Designing a minibinder against a PaaI family thioesterase

The target was a PaaI family thioesterase from Nitratireductor sp., possibly a single domain of the full protein. Its binding site combined helices, loops and a stretch of beta strand.

Target sequence: MKNSLEGAAFKIPDTPMRRWLQFDATEQPDVFRMTFDDRHIGNPFIRALHGGVVGSMVEMSAEMLVRSLAQPGQSVELVSSAIDYIRVTKDVDLFARPALVRQGRRLVFAEVWCWQDSEELPVARGNCTIRIF

Starting binder, 92 residues: SYLTERLAVGILLDALFNHYEKAGDEENEEKVDALFDRKEDSDEEPEAWRDRILEKISKDTLARVIKDILANRELPPDVQSYLERLLAKAES

This is the structural model for those sequences.
């Protein structure tokens, strides 16, 4: 798995959603970062990220893991996701680490942990099912 | 403001892109890419932008993809409601 993410930086698609999230790789090959911007705020009173922003971070991070497992010429498709919101988020950067739970021939099951201040104090956890085709 | 719409449409266009890529349908894949590109430059009212999707994407495909999203993905209620309204327009 770690070797698969070794090349992940060249595989981040340049999509409007990726740019809007400000989603990027970090120096750690299995960690992704959303650079915070005010546009990500869903609750302006407490300045918490919109749940859909956190969900998109989970889903995109899982997709990057699965793209790193795919062979050249294959595509990936998010089939399903489920997200647990653990802690109220803040108006700062968001980090995510996807991990392989199970890999079948065409389906990959990934888990994603998200944090802001510390990985030991996660703000969200998600499970994604992704198809390779 | 535009946050709900941006998230919902982003999710939808990504799913449409994958749908057409899986089918090998380059023509419709390019239509979806063009819809992605326009969001960055657009001062369009939300309703006009939504009408552009309905105009350029087959209503049958749009309804199928939206139903798949709603059945399989956990979404915030406001994003879900937006997609449900768009589904209703595609089926009308």
């Amino acid at each position: 798995m770690k070797n698969s993410l070794e090349g992940a930086a060249f595989k981040i698609p340049d999509t409007p959603m990726r740019r809007w999230l400000q989603f990027d790789a970090t120096e750690q090959p299995d960690v992704f970062r959303m650079t915070f911007d005010d546009r990500h705020i869903g609750n302006p009173f407490i300045r918490a990220l919109h749940g859909g922003v956190v969900g998109s971070m989970v889903e995109m991070s899982a997709e990057m893991l699965v793209r790193s497992l795919a062979q050249p010429g294959q595509s990936v498709e998010l089939v399903s996701s489920a997200i647990d919101y653990i802690r109220v988020t803040k108006d700062v950067d968001l980090f995510a680490r996807p991990a392989l739970v199970r890999q079948g021939r065409r389906l990959v099951f990934a888990e994603v942990w998200c944090w802001q201040d510390s990985e030991e104090l996660p703000v969200a956890r998600g499970n994604c099912t992704i198809r390779i085709f | 403001s535009y946050l709900t719409e941006r998230l919902a449409v982003g999710i939808l266009l990504d799913a449409l892109f994958n749908h057409y890529e899986k089918a090998g349908d380059e023509e419709n894949e390019e239509k979806v890419d063009a819809l992605f590109d326009r969001k960055e430059d657009s001062d369009e009212e939300p309703e006009a932008w939504r009408d552009r999707i309905l105009e350029k994407i087959s209503k049958d495909t749009l309804a199928r993809v939206i139903k798949d999203i709603l059945a399989n993905r956990e979404l915030p209620p406001d994003v879900q409601s937006y997609l449900e309204r768009l589904l209703a327009k595609a089926e009308s």

On the target, the site included P16, M17 and W20 in one helix, H50 and G52 around the start of another, E59 farther along it, and strand residues E77 to I83. All structures and verdicts on binding here came from computation, not experiment. Each variant was made from the incumbent, the best design so far, and compared with it. Mutations always refer to the binder.

The first variant combined L7F and D37N. L7, in the binder's first helix, had rested against target W20, H50, G52 and V53, while D37 had no stable contact. The pair was expected to reduce affinity, and the starting design stayed. No reliable binding mode emerged, perhaps because phenylalanine was too bulky for the space.

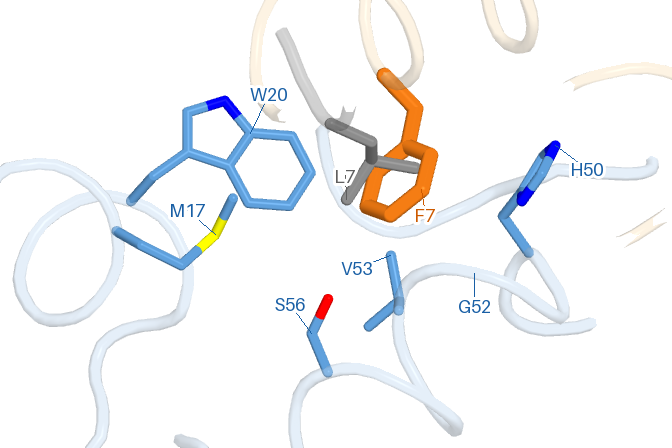
L7F near target W20, H50, G52 and V53, with the old side chain gray, the new one orange and target residues blue. These views use one predicted model apiece and draw its polar contacts as dashes; the text goes by what most predictions agree on, which may be fewer bonds.

Next came G10V, F36Y and K56S. G10 had grazed target M17, F36 in the second helix had lain against target P16, and K56 had no lasting contact. The calculation favored this variant, which became the incumbent. V10 packed against target M17 and W20, while Y36 added contacts with R19 and W20 and a hydrogen bond to W20's backbone. Better nonpolar coverage and the tyrosine hydroxyl probably outweighed contacts lost at binder L3 and K22, though no mutation was isolated.

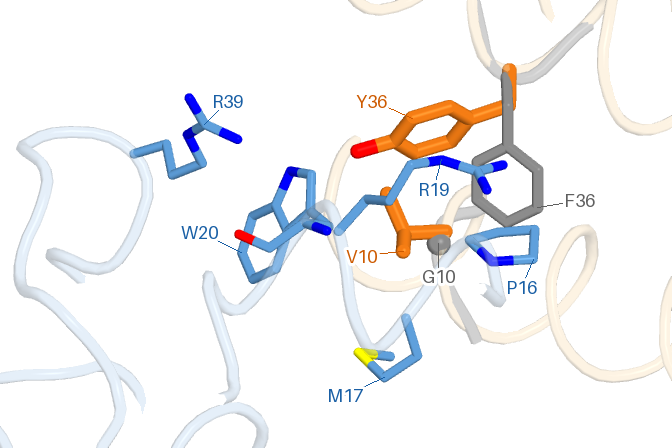
Overlay of F36Y and G10V near target P16, M17, R19 and W20.

D14N altered a first-helix aspartate that touched target M17 and hydrogen-bonded to its backbone and to T15. It was predicted to be advantageous and was kept. Asparagine preserved those bonds and also reached target P16, and binder K22 regained a salt bridge with target E77. A neutral group may have been easier to bury here, especially as the starting aspartate had lain near the like-charged target E63.

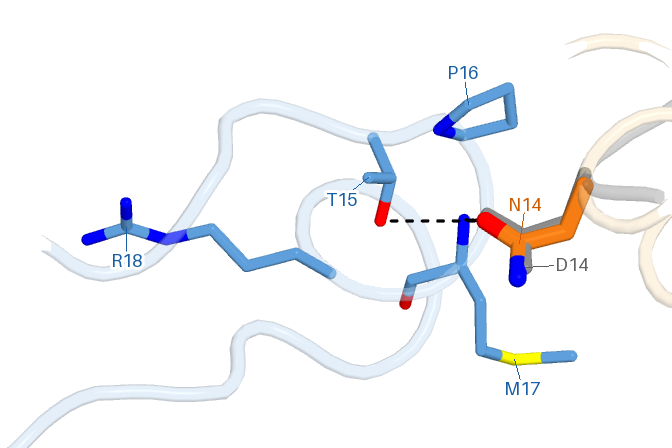
D14N beside target T15, P16 and M17.

V10A and R73W changed the valine on target M17 and W20 and a loop arginine against target L78. Together they were predicted to be severely damaging and were dropped. The complex could not be modelled convincingly, so smaller size at 10 and a bulky, uncharged ring at 73 both remained suspects.

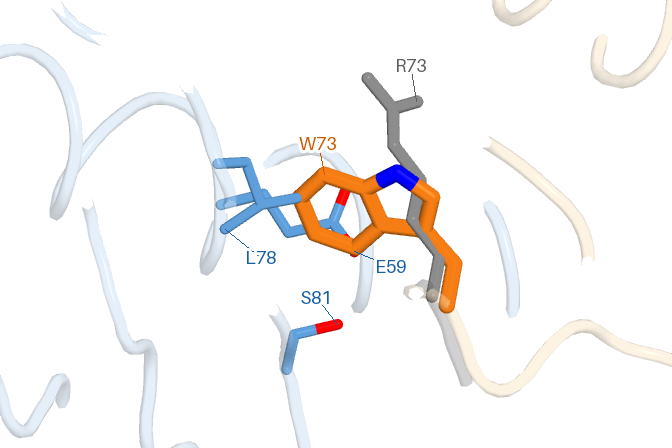
Overlay of R73W near target E59, L78 and S81.

K39M and K59R replaced lysines in the second and fourth helices, neither in regular contact with the target. This variant was expected to enhance affinity and took over as incumbent. The new side chains made no regular contact either, leaving the gain unexplained.

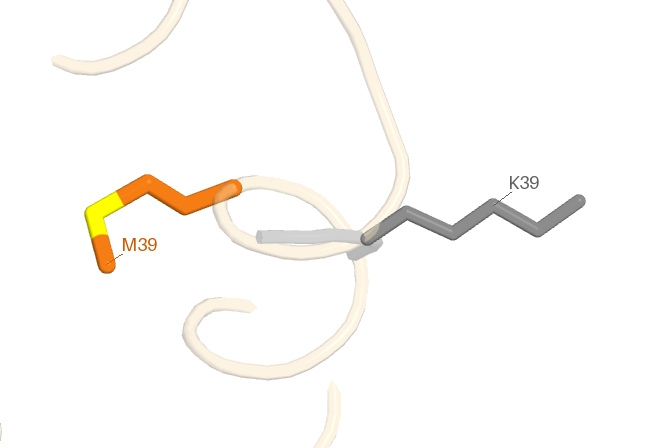
Overlay of K39M, with no target residue close enough to draw.

Another variant carried V10G, Y36H and E74P. V10 and Y36 had covered the target helix around W20, and loop residue E74 had touched target A82 and bonded to the backbone of I83. The calculation strongly disfavored the set, and no trustworthy complex resulted. Lost packing may have contributed, as may proline's restriction of the loop.

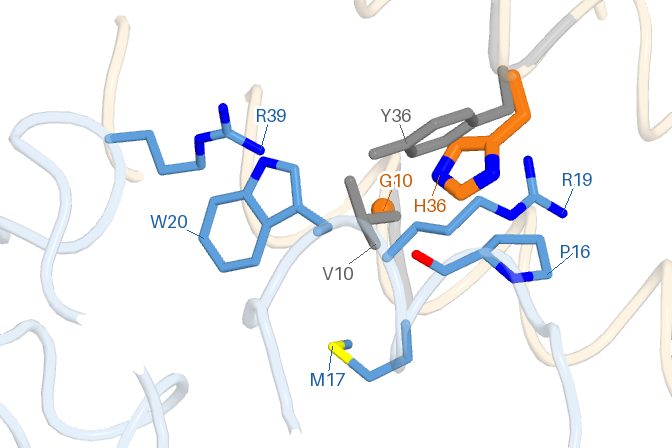
Overlay of Y36H and V10G near target P16, M17 and W20.

L3I, N14T and F17Q all fell in the first helix. L3 had only brushed target R39 and I41, N14 had bonded to target T15 and the M17 backbone, and F17 had lain on target T15 and P16. Predicted to be advantageous, all were carried forward. I3 settled against target W20, G42 and H50, T14 kept the backbone bond, and Q17 retained the phenylalanine's partners. Binder V10 and L13 also reached target P16, suggesting a better-seated helix, although the credit could not be divided.

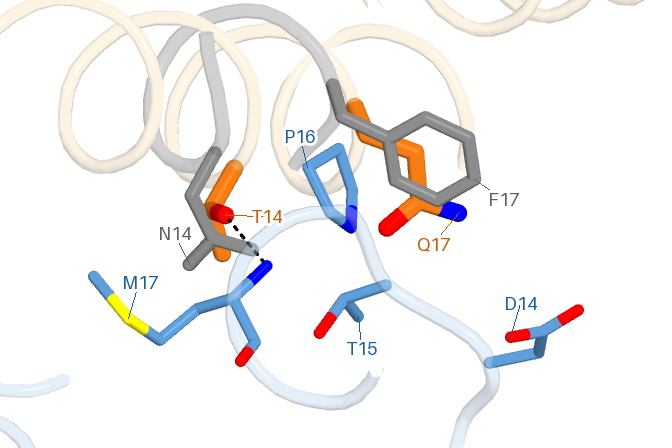
N14T and F17Q beside target T15, P16 and M17.

V10W, E40L and E74M changed the valine on target P16, M17 and W20, a salt bridge to target R39, and the residue bonded to the target I83 backbone. They were expected to reduce affinity sharply and were discarded. The binder shifted. M74 gained packing along the target strand and L40 reached target P16, but binder L7 left target W20 and binder T14 lost its backbone bond. Tryptophan may have pried the helix out of place.

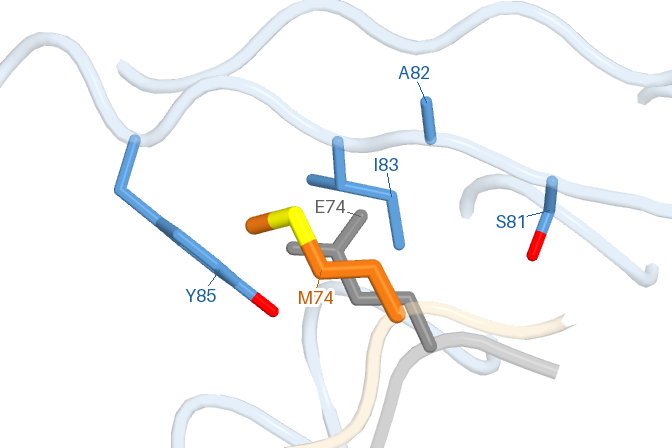
E74M along target S81, A82, I83 and Y85.

R6H, N72E and P76K followed. R6 had no persistent contact, N72 in the fourth helix had touched target V79, and loop residue P76 had sat on target H50 and G52. The prediction was of heavy damage, so the incumbent stood. No credible bound arrangement appeared. Plausibly, a long, charged lysine could not substitute for proline's compact ring, though the other mutations may have mattered.

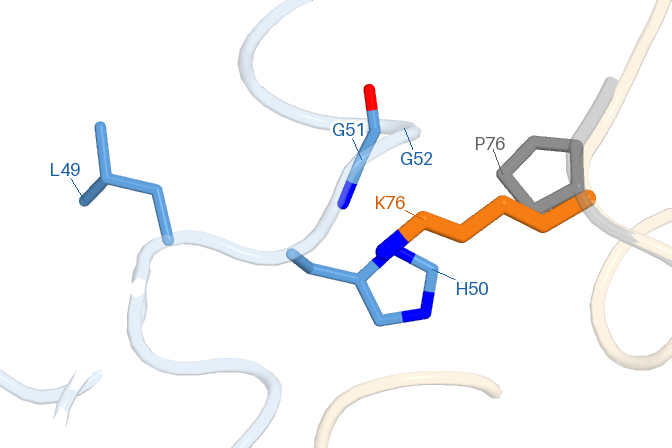
Overlay of P76K near target H50, G51 and G52.

L13F and D78E enlarged a first-helix leucine on target P16 and a fifth-helix aspartate hydrogen-bonded to target H50. This pair was strongly disfavored by the calculation. F13 still met P16, but E78 lost its bond and binder Y36 came away from target R19 and W20. Both positions may have depended on a close fit in size.

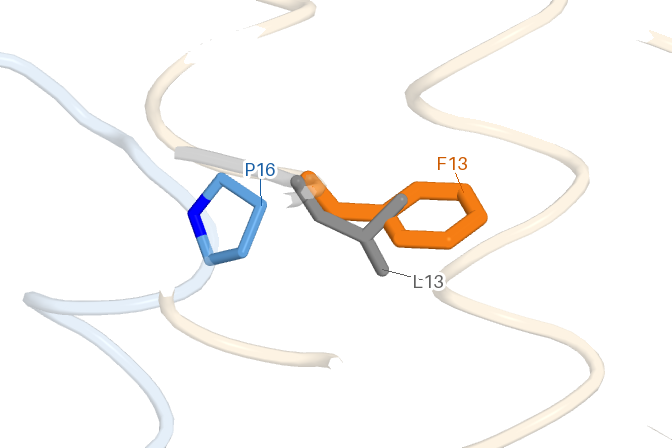
L13F against target P16.

R73Q and E74Q neutralized two loop residues. R73 had formed a salt bridge with target E59 and packed on L78, while E74 had bonded to the target I83 backbone. A large drop in affinity was expected, and neither was kept. Q73 merely skimmed target H50, and the backbone of Q74 bonded to target W20, suggesting that the loop had lost its hold on the strand.

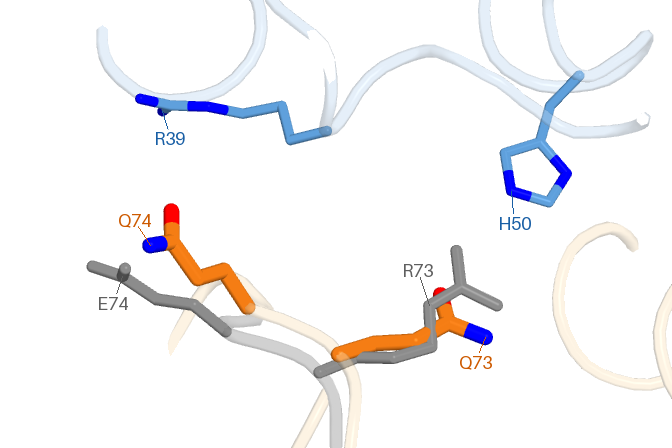
Overlay of E74Q and R73Q near target R39 and H50.

I3L, K22N and D78G altered residues that had contacted target W20, G42 and H50 (I3), F133 (K22) and H50 again (D78). The calculation weighed heavily against them and found no dependable complex. Leucine had served at position 3 in earlier incumbents, so the other mutations, or the combination, seemed likelier causes.

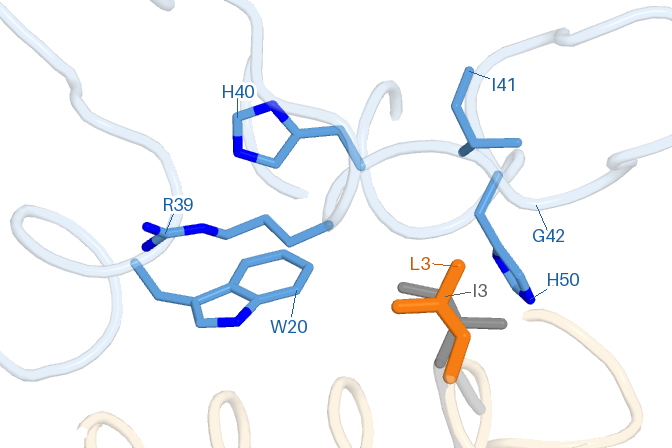
Overlay of I3L near target W20, G42 and H50.

I3T alone put a smaller, polar residue where isoleucine had met target W20, G42 and H50. It was predicted to be tolerated, with essentially no change, and the incumbent remained. T3 packed on target I41 and H50 and bonded to the backbones of R39 and I41, while binder T4 bonded to target H50. Polar contacts apparently compensated for lost packing.

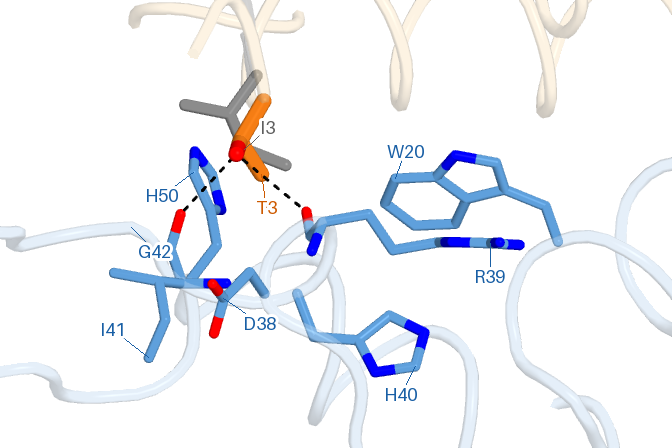
I3T near target W20, R39, I41 and H50.

T14A and Q17E changed the threonine bonded to the target M17 backbone and the glutamine on target T15 and P16. They were predicted to be highly damaging and were rejected. A14 still touched M17 but made no hydrogen bond, and E17 hardly reached the target. The missing hydroxyl, or a negative charge near the target's own D14, could have been responsible.

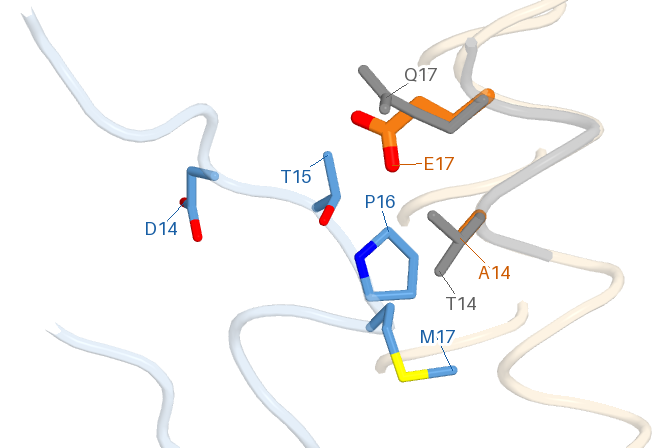
T14A and Q17E beside target D14, T15, P16 and M17.

R73K swapped one positive residue for another at the position contacting target E59 and L78. Affinity was expected to fall steeply, and arginine stayed. The binder docked differently, with K73 only grazing target I41 and H50. Charge alone seemed insufficient, and arginine's reach and broad guanidinium group probably mattered.

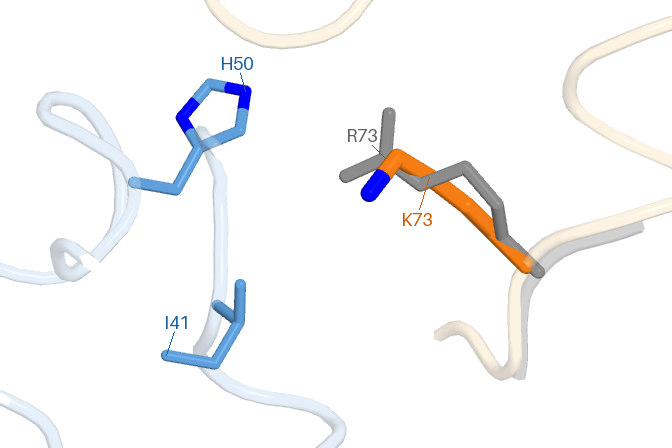
Overlay of R73K near target I41 and H50.

L7K and N72D introduced charges where leucine had touched target W20, H50 and G52 and asparagine had touched target V79. The calculation strongly disfavored them and could not place the binder with confidence. Burying lysine at position 7 was probably costly, though N72D was not tested separately.

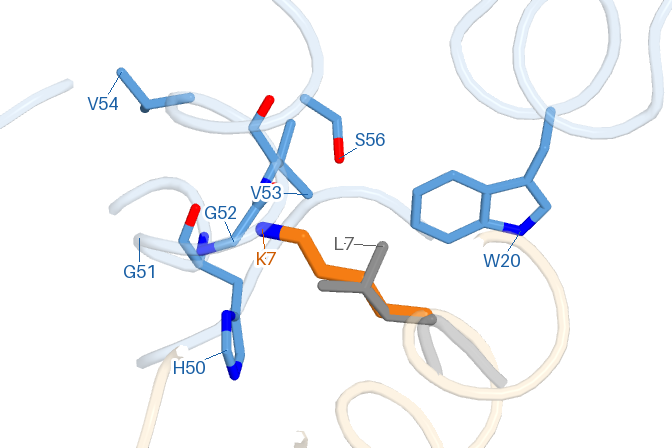
Overlay of L7K near target W20, H50 and G52.

L13A shortened the leucine on target P16. It was predicted to be very damaging and was not retained. Alanine still touched P16, but binder Q17 lost that contact, and binder Y36 lost target R19 and its bond to the W20 backbone. As Y36 had also slipped in the variant containing L13F, leucine may have been the right size to support its neighbors.

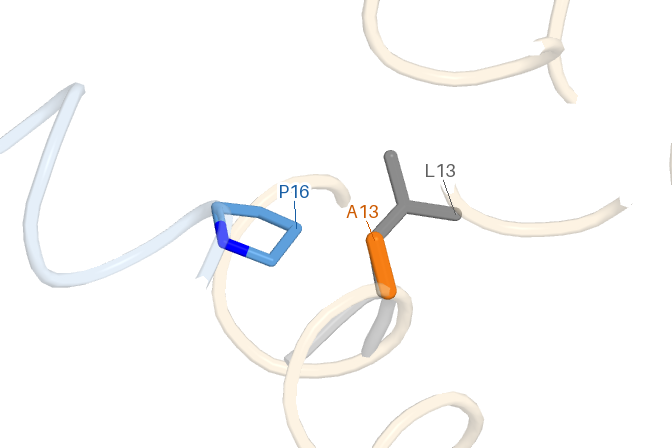
L13A against target P16.

The best design was therefore the variant that introduced L3I, N14T and F17Q. Relative to the start it carried L3I, G10V, D14T, F17Q, F36Y, K39M, K56S and K59R. It was strongly favored by the calculation, with a confidently modelled interface.

Final sequence: SYITERLAVVILLTALQNHYEKAGDEENEEKVDALYDRMEDSDEEPEAWRDRILESISRDTLARVIKDILANRELPPDVQSYLERLLAKAES

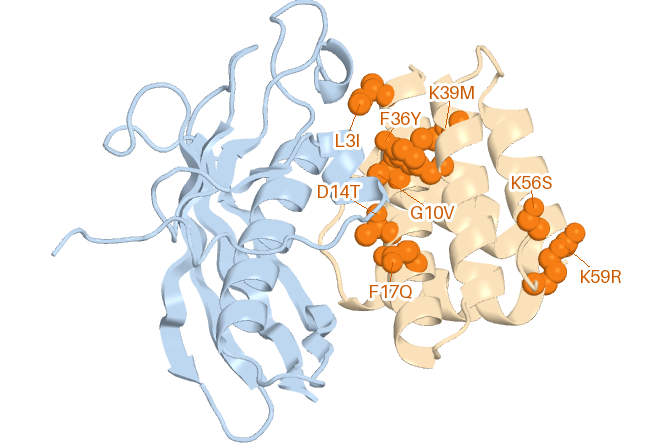
The whole final complex, with the target pale blue, the binder pale orange and side chains that differ from the start as orange spheres.

Overall, the predictions favored medium-sized aliphatic residues at binder positions 7, 10 and 13, covering target P16, M17, W20 and H50. They favored a neutral hydrogen-bonding residue at 14 and tyrosine at 36, both engaging the target's backbone, while position 3 accepted isoleucine or threonine. Across the site, arginine at 73 was preferred for target E59 and L78. Every variant altering binder N72, E74, P76 or D78 fared much worse, though each carried other mutations too. The clearest changes to avoid were shrinking L13 and replacing R73, even with lysine. Less directly, the predictions argued against bulky aromatics at 7, 10 and 13 and against new charges at 7, 17, 72 and 76.